# Reshaping a minibinder for a PRC-barrel protein

The target, from a Bacillota PRC-barrel domain-containing protein: MKYTDICGRQVINVMDGSMIGLVNDVEFDPCTYVIHSIFVHPTQPIVKKLFPWFFPCDEIEIPTQEIENISGDVILVKFRC

The 77-residue starting binder: SAAMRFHRAMQLRVISKVEQAESLEDILAVAIDMYERYAQYIRENPSDSPDMRMFRRVRRNAAKEILKLRAAIRANN

Computed backbone of the complex, before any changes:
Amino acid sequence: MKYTDICGRQVINVMDGSMIGLVNDVEFDPCTYVIHSIFVHPTQPIVKKLFPWFFPCDEIEIPTQEIENISGDVILVKFRC
Amino acid sequence: SAAMRFHRAMQLRVISKVEQAESLEDILAVAIDMYERYAQYIRENPSDSPDMRMFRRVRRNAAKEILKLRAAIRANN
């Protein structure tokens, strides 16, 4: 799977089906060459309007441990709360 | 770090809950949940790290938002 194949994919929370945003980037460990995070740009501007002090960046890092599955055109994540 | 994993999980949780919100009361519930979870984490981790200073700011801002939302709900009802 190429990096360009995952950019722009929808990220969906499996717990409630909500759309978190679109994949913008990935980050890998240069020592192990393992991708450890994806970066997601939220598509819902209201969250930043309601809580700007909680979302200071335009991206949210999601560790790959939170990825449940990469299925078809979407990435499924599961919260650990 | 464990603090940053908690913070990212909370950011995702808030996005999800706001997407499902249908009222100011739902948004107030989100703000209350943020306050309570960060307050608990701070009680369990009383260190003075940069992450924990940020968490104290989040708790403070959540408390301010709760007061603002309660006032807005009263004005609409």
């Amino acid at each position: 799977m190429k990096y360009t194949d995952i950019c722009g994919r929808q990220v969906i929370n499996v717990m409630d089906g909500s759309m978190i945003g679109l994949v913008n980037d990935v980050e890998f460990d240069p020592c192990t060459y393992v991708i450890h995070s994806i970066f997601v740009h939220p598509t819902q501007p209201i969250v930043k309007k309601l809580f700007p002090w909680f979302f200071p960046c335009d991206e949210i890092e999601i560790p790959t441990q939170e990825i449940e599955n990469i299925s078809g055109d979407v990435i499924l994540v599961k919260f650990r709360c | 770090s464990a603090a940053m994993r908690f913070h990212r999980a909370m950011q995702l949780r808030v996005i999800s809950k706001v997407e499902q919100a249908e009222s100011l009361e739902d948004i107030l519930a989100v703000a209350i949940d943020m306050y309570e979870r960060y307050a608990q984490y701070i009680r369990e981790n009383p260190s003075d790290s940069p992450d924990m200073r940020m968490f104290r700011r989040v708790r403070r801002n959540a408390a301010k938002e709760i007061l603002k939302l309660r006032a807005a709900i009263r004005a609409n009802n």

The binder's first helix crosses a hydrophobic surface including target I20, I60, I62 and F79, bordered by polar N13, D16 and S18. All three helices meet the target's aromatic cluster of F51, W53, F54 and F55. Every structure and outcome here is computed rather than measured. Each variant is built on, and compared with, the best design so far, called the baseline.

## A9Y and R13W

In helix 1, A9 rests against target C81, while R13 grazes target F79 and C81. Will A9Y and R13W let the binder engage more strongly?

No, predicted binding is about the same, and the baseline stays. The tyrosine still meets C81 and the tryptophan finds no steady partner, so the extra bulk apparently adds little.

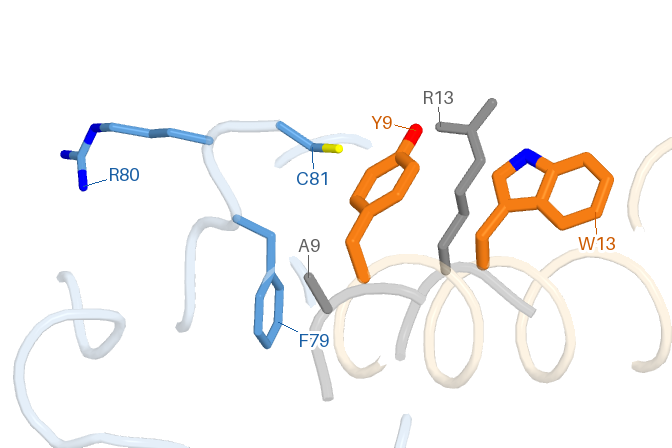
A9Y and R13W beside target F79, R80 and C81, with old side chains gray, new ones orange and target residues blue. Throughout, dashed lines are the polar contacts of just the one model drawn; the discussion ignores those that don't recur across predictions.

## E19A, Q20N, E36R and A62V

Binder E19 touches target S18 and Q44 and hydrogen-bonds to M19's backbone. Binder Q20 and A62 graze target D16 and W53 respectively, while E36 has no steady partner. Should we expect E19A, Q20N, E36R and A62V to keep, gain or lose binding?

They are predicted to gain it, and all four carry forward. The alanine's backbone hydrogen-bonds to Q44, the asparagine bonds to D16, and the valine nestles against W53. Any of these could contribute.

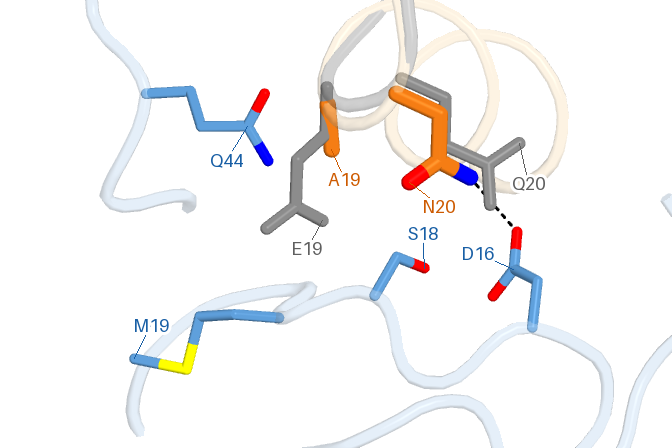
E19A and Q20N beside target D16, S18, M19 and Q44.

## H7F, Q11V, K17Y and M34F

Binder H7, Q11 and M34 all touch target F54, with Q11 also hydrogen-bonding to its backbone. K17 skims target C81. Is binding lost with H7F, Q11V, K17Y and M34F?

Yes, predicted binding declines sharply. The binder shifts, and its L12 leaves target I60 and I62. Valine cannot make glutamine's hydrogen bond, which may have helped align the helix.

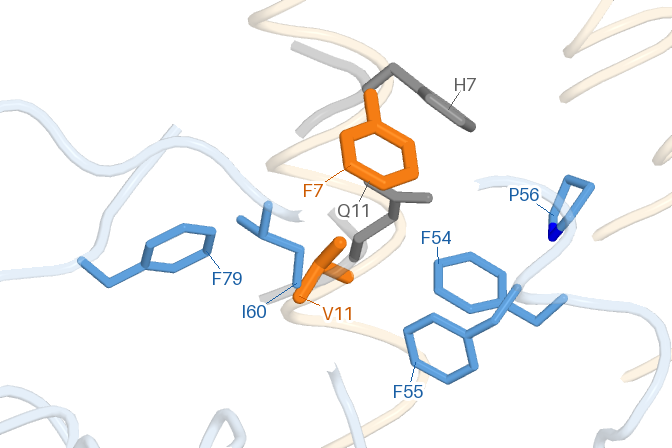
Q11V and H7F beside target F54, F55, I60 and F79.

## A3P, I15L, K17M and N61D

Binder I15 sits against target I20, P42 and F55, and N61 against target W53. K17 skims target C81, and A3 lacks a steady contact. True or false: A3P, I15L, K17M and N61D weaken the binder.

False: it is modelled as stronger and becomes the baseline. The leucine additionally reaches target V47, the aspartate keeps W53, and binder M10 gains target C81. Neither P3 nor M17 makes steady contact, so fuller packing elsewhere may explain the gain.

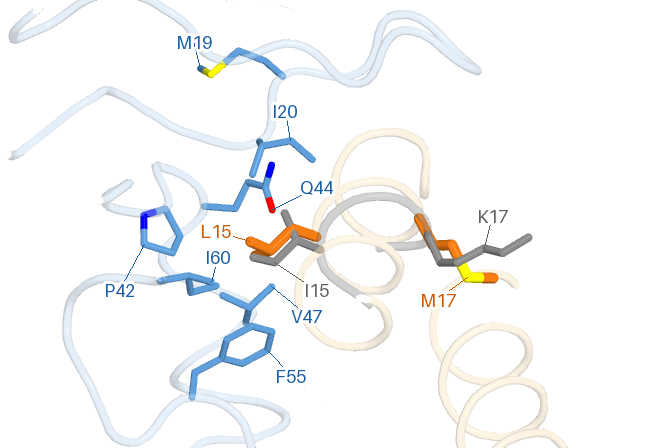
I15L and K17M beside target I20, P42, V47 and F55.

## A9L and L12F

Binder A9 touches target C81, and L12 lies against target I60, I62 and F79. If the baseline acquires A9L and L12F, which way does binding move?

Steeply downward, the prediction says. The phenylalanine keeps the same partners, but binder positions 9 and 10 both lose C81. The larger side chains may wedge the helix away.

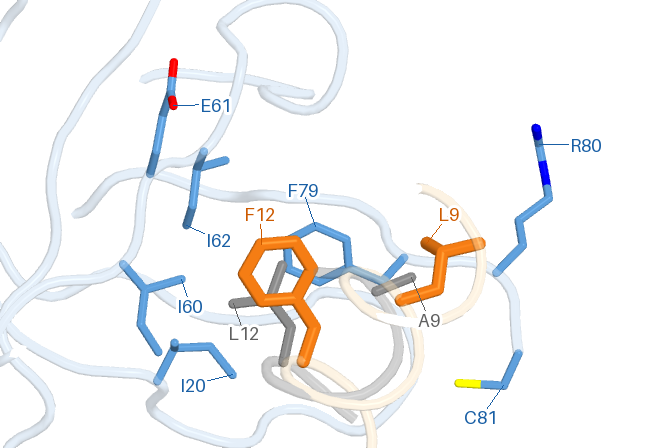
L12F and A9L beside target I60, I62, F79 and C81.

## A9I, V58A, D61G and E65S

Binder A9 meets target C81, while helix 3's V58, D61 and E65 cover target F54, W53 and F51 respectively. Are A9I, V58A, D61G and E65S good or bad for binding?

Bad, as computed. The serine hydrogen-bonds to target L50's backbone, but the isoleucine loses C81 and the glycine scarcely reaches W53. Thinner cover over the aromatic cluster may contribute, and glycine tends to loosen helices.

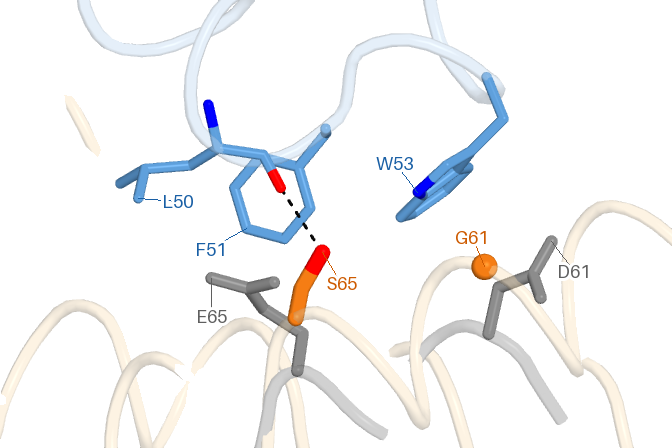
E65S and D61G beside target L50, F51 and W53.

## F6S, M10E, S16R and D61L

Binder S16 hydrogen-bonds to target N13 and S18. F6 grazes target C81, M10 rests on it, and D61 meets target W53. Will F6S, M10E, S16R and D61L strengthen the grip?

No, predicted binding is far weaker. No reliable bound arrangement emerges, so contacts cannot explain why, though replacing a small hydrogen-bonding serine with bulky arginine is one suspect.

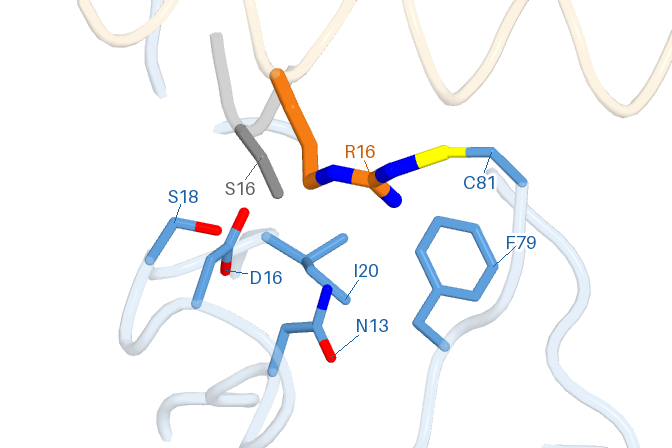
S16R beside target N13, D16 and S18.

## N20L and E65K

Binder N20 hydrogen-bonds to target D16, and E65 leans on target F51. Would you expect N20L and E65K to keep, gain or lose binding?

A gain is predicted, and both join the baseline. The leucine lies against target D16 and S18. The lysine keeps F51, reaches target L50 and hydrogen-bonds to its backbone. Lysine's long carbon stem and donor tip plausibly suit this spot, though either swap could be responsible.

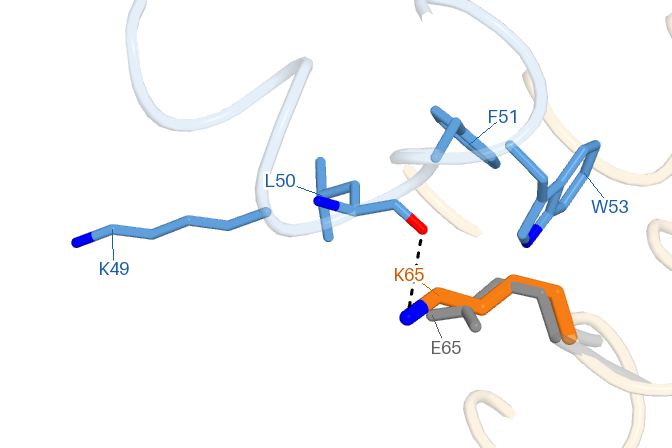
E65K beside target L50, F51 and W53.

## H7W, R13I, S16H and L20R

Along helix 1, H7 touches target F54, R13 target C81, and L20 target D16 and S18, while S16 bonds to target N13 and S18. Do H7W, R13I, S16H and L20R cost binding?

Yes, heavily in the prediction. The histidine bonds to D16 instead, while binder L12 loses target I62 and L15 loses target I20. A larger residue at binder position 16 may displace the neighbouring hydrophobic contacts.

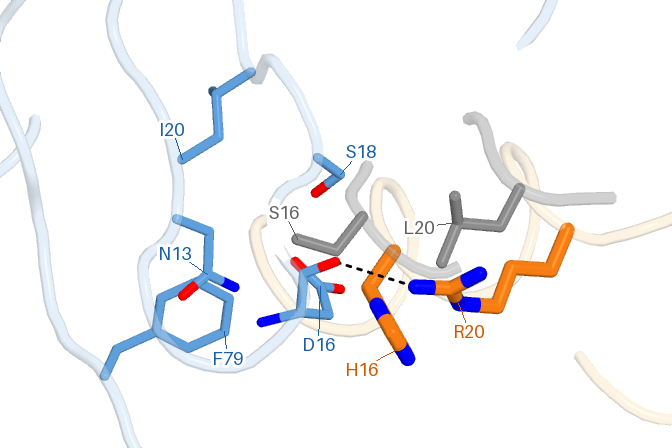
S16H and L20R beside target N13, D16 and S18.

## S16R and D61N

Binder S16 holds target N13 and S18, and D61 touches target W53. True or false: S16R and D61N make a weaker binder.

True, it is computed to be much weaker. The asparagine keeps W53 and the arginine forms a salt bridge with target D16, yet serine's hydrogen bonds vanish and the same I62 and I20 contacts break. A new charge pair apparently cannot repay the disturbed fit.

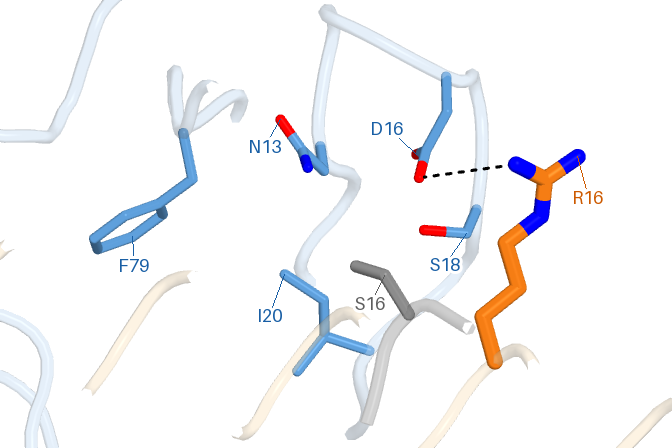
S16R beside target N13, D16, S18 and I20.

## R8V, R13F, L15M and V18R

Binder R8 forms a salt bridge with target E61, R13 touches target C81, and L15 and V18 share target V47. Where would R8V, R13F, L15M and V18R send binding?

Far downward, by prediction, with no dependable placement to inspect. Removing a salt bridge and putting charge on a hydrophobic patch are both plausible causes.

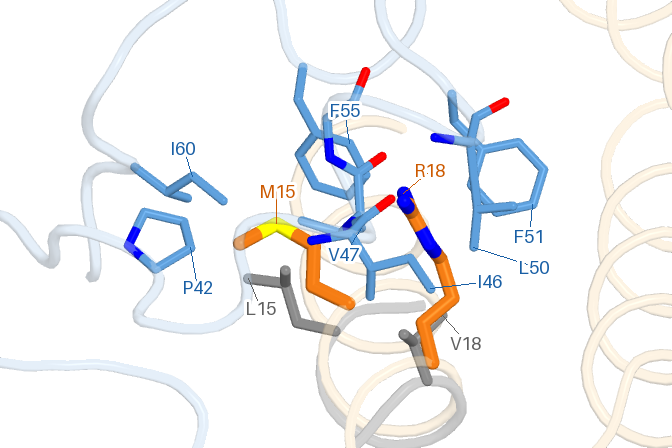
L15M and V18R, laid onto the baseline's pose, beside target P42, V47, L50 and F55.

## R8D and L20M

Binder R8 touches target I60 and pairs with E61, while L20 covers target D16 and S18. Do R8D and L20M help or hurt?

They hurt predicted binding. The aspartate has no steady partner, and the methionine keeps only S18. Reversing the charge near target E61 may turn attraction into repulsion.

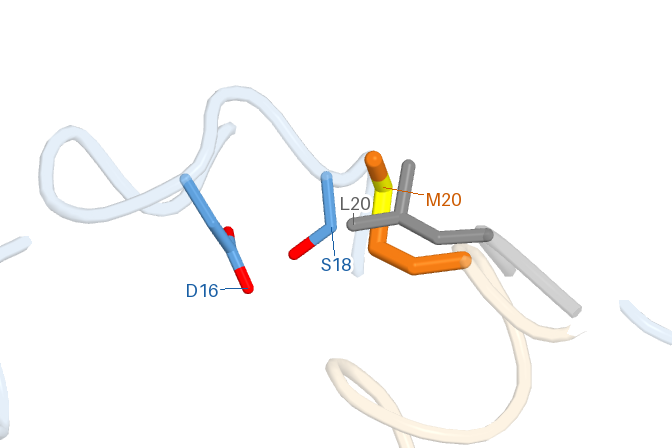
L20M beside target D16 and S18.

## L12S, R13M, L15K and D61G

Binder L12 and L15 cover the hydrophobic surface around target I60, with R13 on target C81 and D61 on target W53. Will L12S, R13M, L15K and D61G tighten binding?

No, it is expected to be far weaker, and the binder finds no convincing position. Serine and lysine probably make poor substitutes for leucines on such an oily surface.

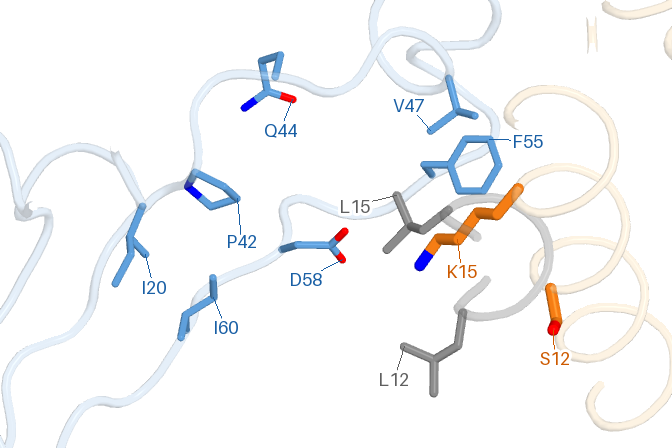
L15K and L12S beside target I20, P42, F55 and I60.

## V14I and I27V

Binder V14 sits among target F51, F54 and F55, and helix 2's I27 touches target L50. Should V14I and I27V keep, gain or lose binding?

A large loss is predicted. Both retain their partners, although binder R8 loses its salt bridge and M10 leaves target C81. The local contacts do not explain so large a drop; perhaps isoleucine's extra carbon crowds the rings.

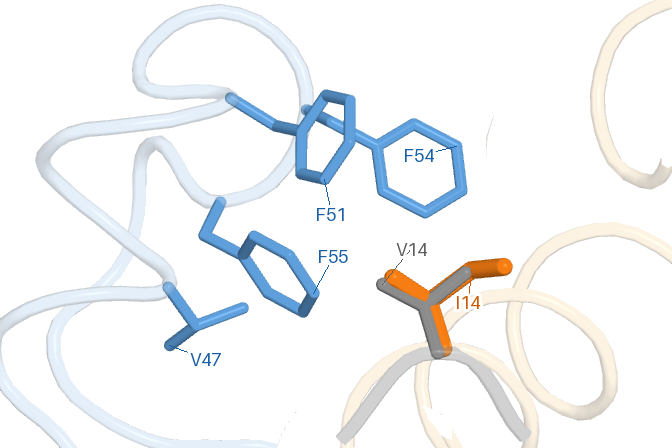
V14I beside target F51, F54 and F55.

## L12E and S16A

Binder L12 contacts target I60, I62 and F79, and S16 bonds to target N13 and S18. Is binding lost with L12E and S16A?

Yes, modelled binding falls steeply, leaving no trustworthy complex. Burying glutamate is probably costly, and alanine lacks serine's hydrogen-bonding hydroxyl.

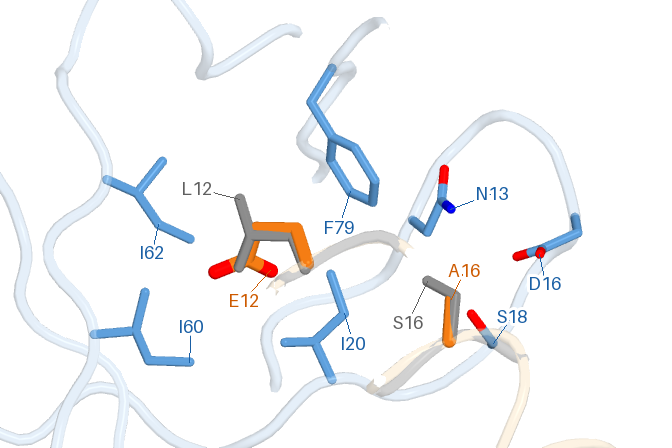
L12E and S16A, laid onto the baseline's pose, beside target N13, S18, I62 and F79.

## H7V, M10I, L15P and S16F

Binder H7 meets target F54, M10 target C81, L15 the hydrophobic surface, and S16 the polar border. True or false: H7V, M10I, L15P and S16F weaken binding.

True, and the predicted drop is large. The proline retains only target V47 and F55, and the phenylalanine touches target D16 and S18 without serine's hydrogen bonds. Proline may also distort the helix.

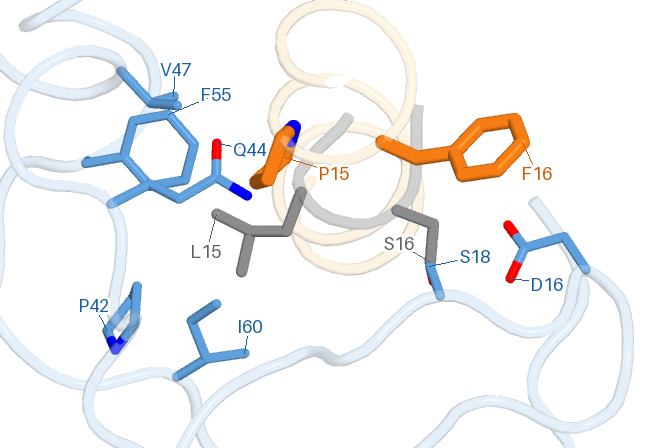
L15P and S16F beside target D16, S18, V47 and F55.

## L15I and Q40R

Binder L15 touches target I20, P42, V47, F55 and I60, while helix 2's Q40 has no steady partner. Which way would L15I and Q40R move binding?

Upward, the prediction says, and both are kept. The isoleucine retains only I20, P42 and F55, and the arginine brushes target C81, but binder F6 now rests on C81 and V18 on target L50. The helix may settle better overall. Since opposite swaps at position 15 each accompany a gain, alongside other changes, neither residue is proven superior.

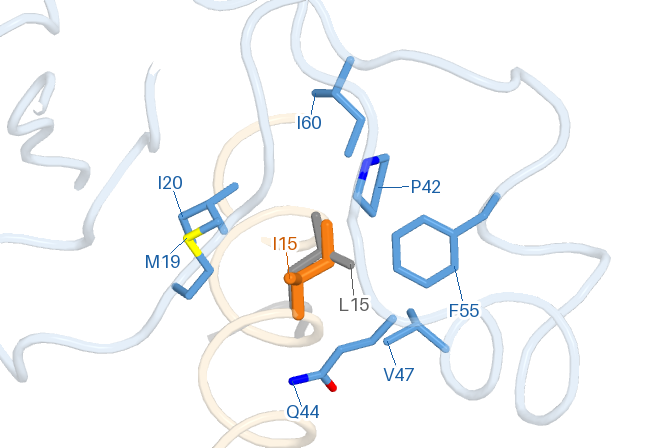
L15I beside target I20, P42, V47 and F55.

## The resulting design

This last variant is the best overall, with predicted binding far stronger than the start's. It carries A3P, K17M, E19A, Q20L, E36R, Q40R, N61D, A62V and E65K.

Its sequence: SAPMRFHRAMQLRVISMVALAESLEDILAVAIDMYRRYARYIRENPSDSPDMRMFRRVRRDVAKKILKLRAAIRANN

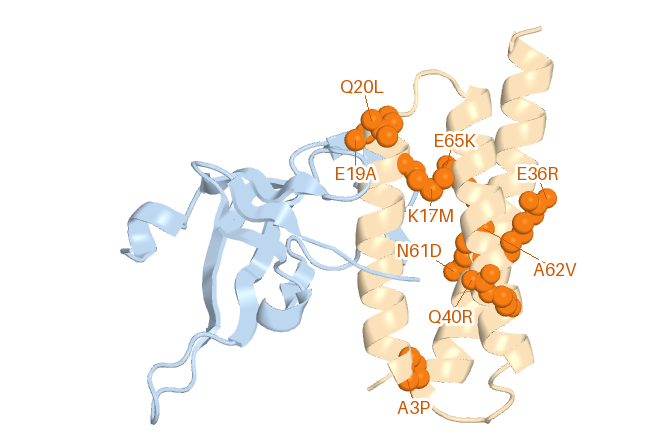
The final complex, with the target pale blue, the binder pale orange and side chains that differ from the start as orange spheres.

## What this target wants

The predictions favor a closely fitting first helix: leucine at 12 against target I60, I62 and F79, valine at 14 among the phenylalanines, and isoleucine or leucine at 15. Hydrogen bonds appear to align it, from binder Q11 to target F54's backbone and from binder S16 to target N13 and S18. Alanine suffices at binder position 9, and leucine suits 20.

Around the target's aromatic cluster, they favor substantial cover from binder M34, V58, D61 and V62, with lysine at 65 reaching target L50's backbone.

They disfavor charge at binder positions 12, 15 and 18, aspartate at 8, extra bulk at 12 or 14, and proline or glycine within the contacting helical stretches. Every variant replacing S16 fares far worse. Because the swaps come in groups, each of these preferences remains an inference.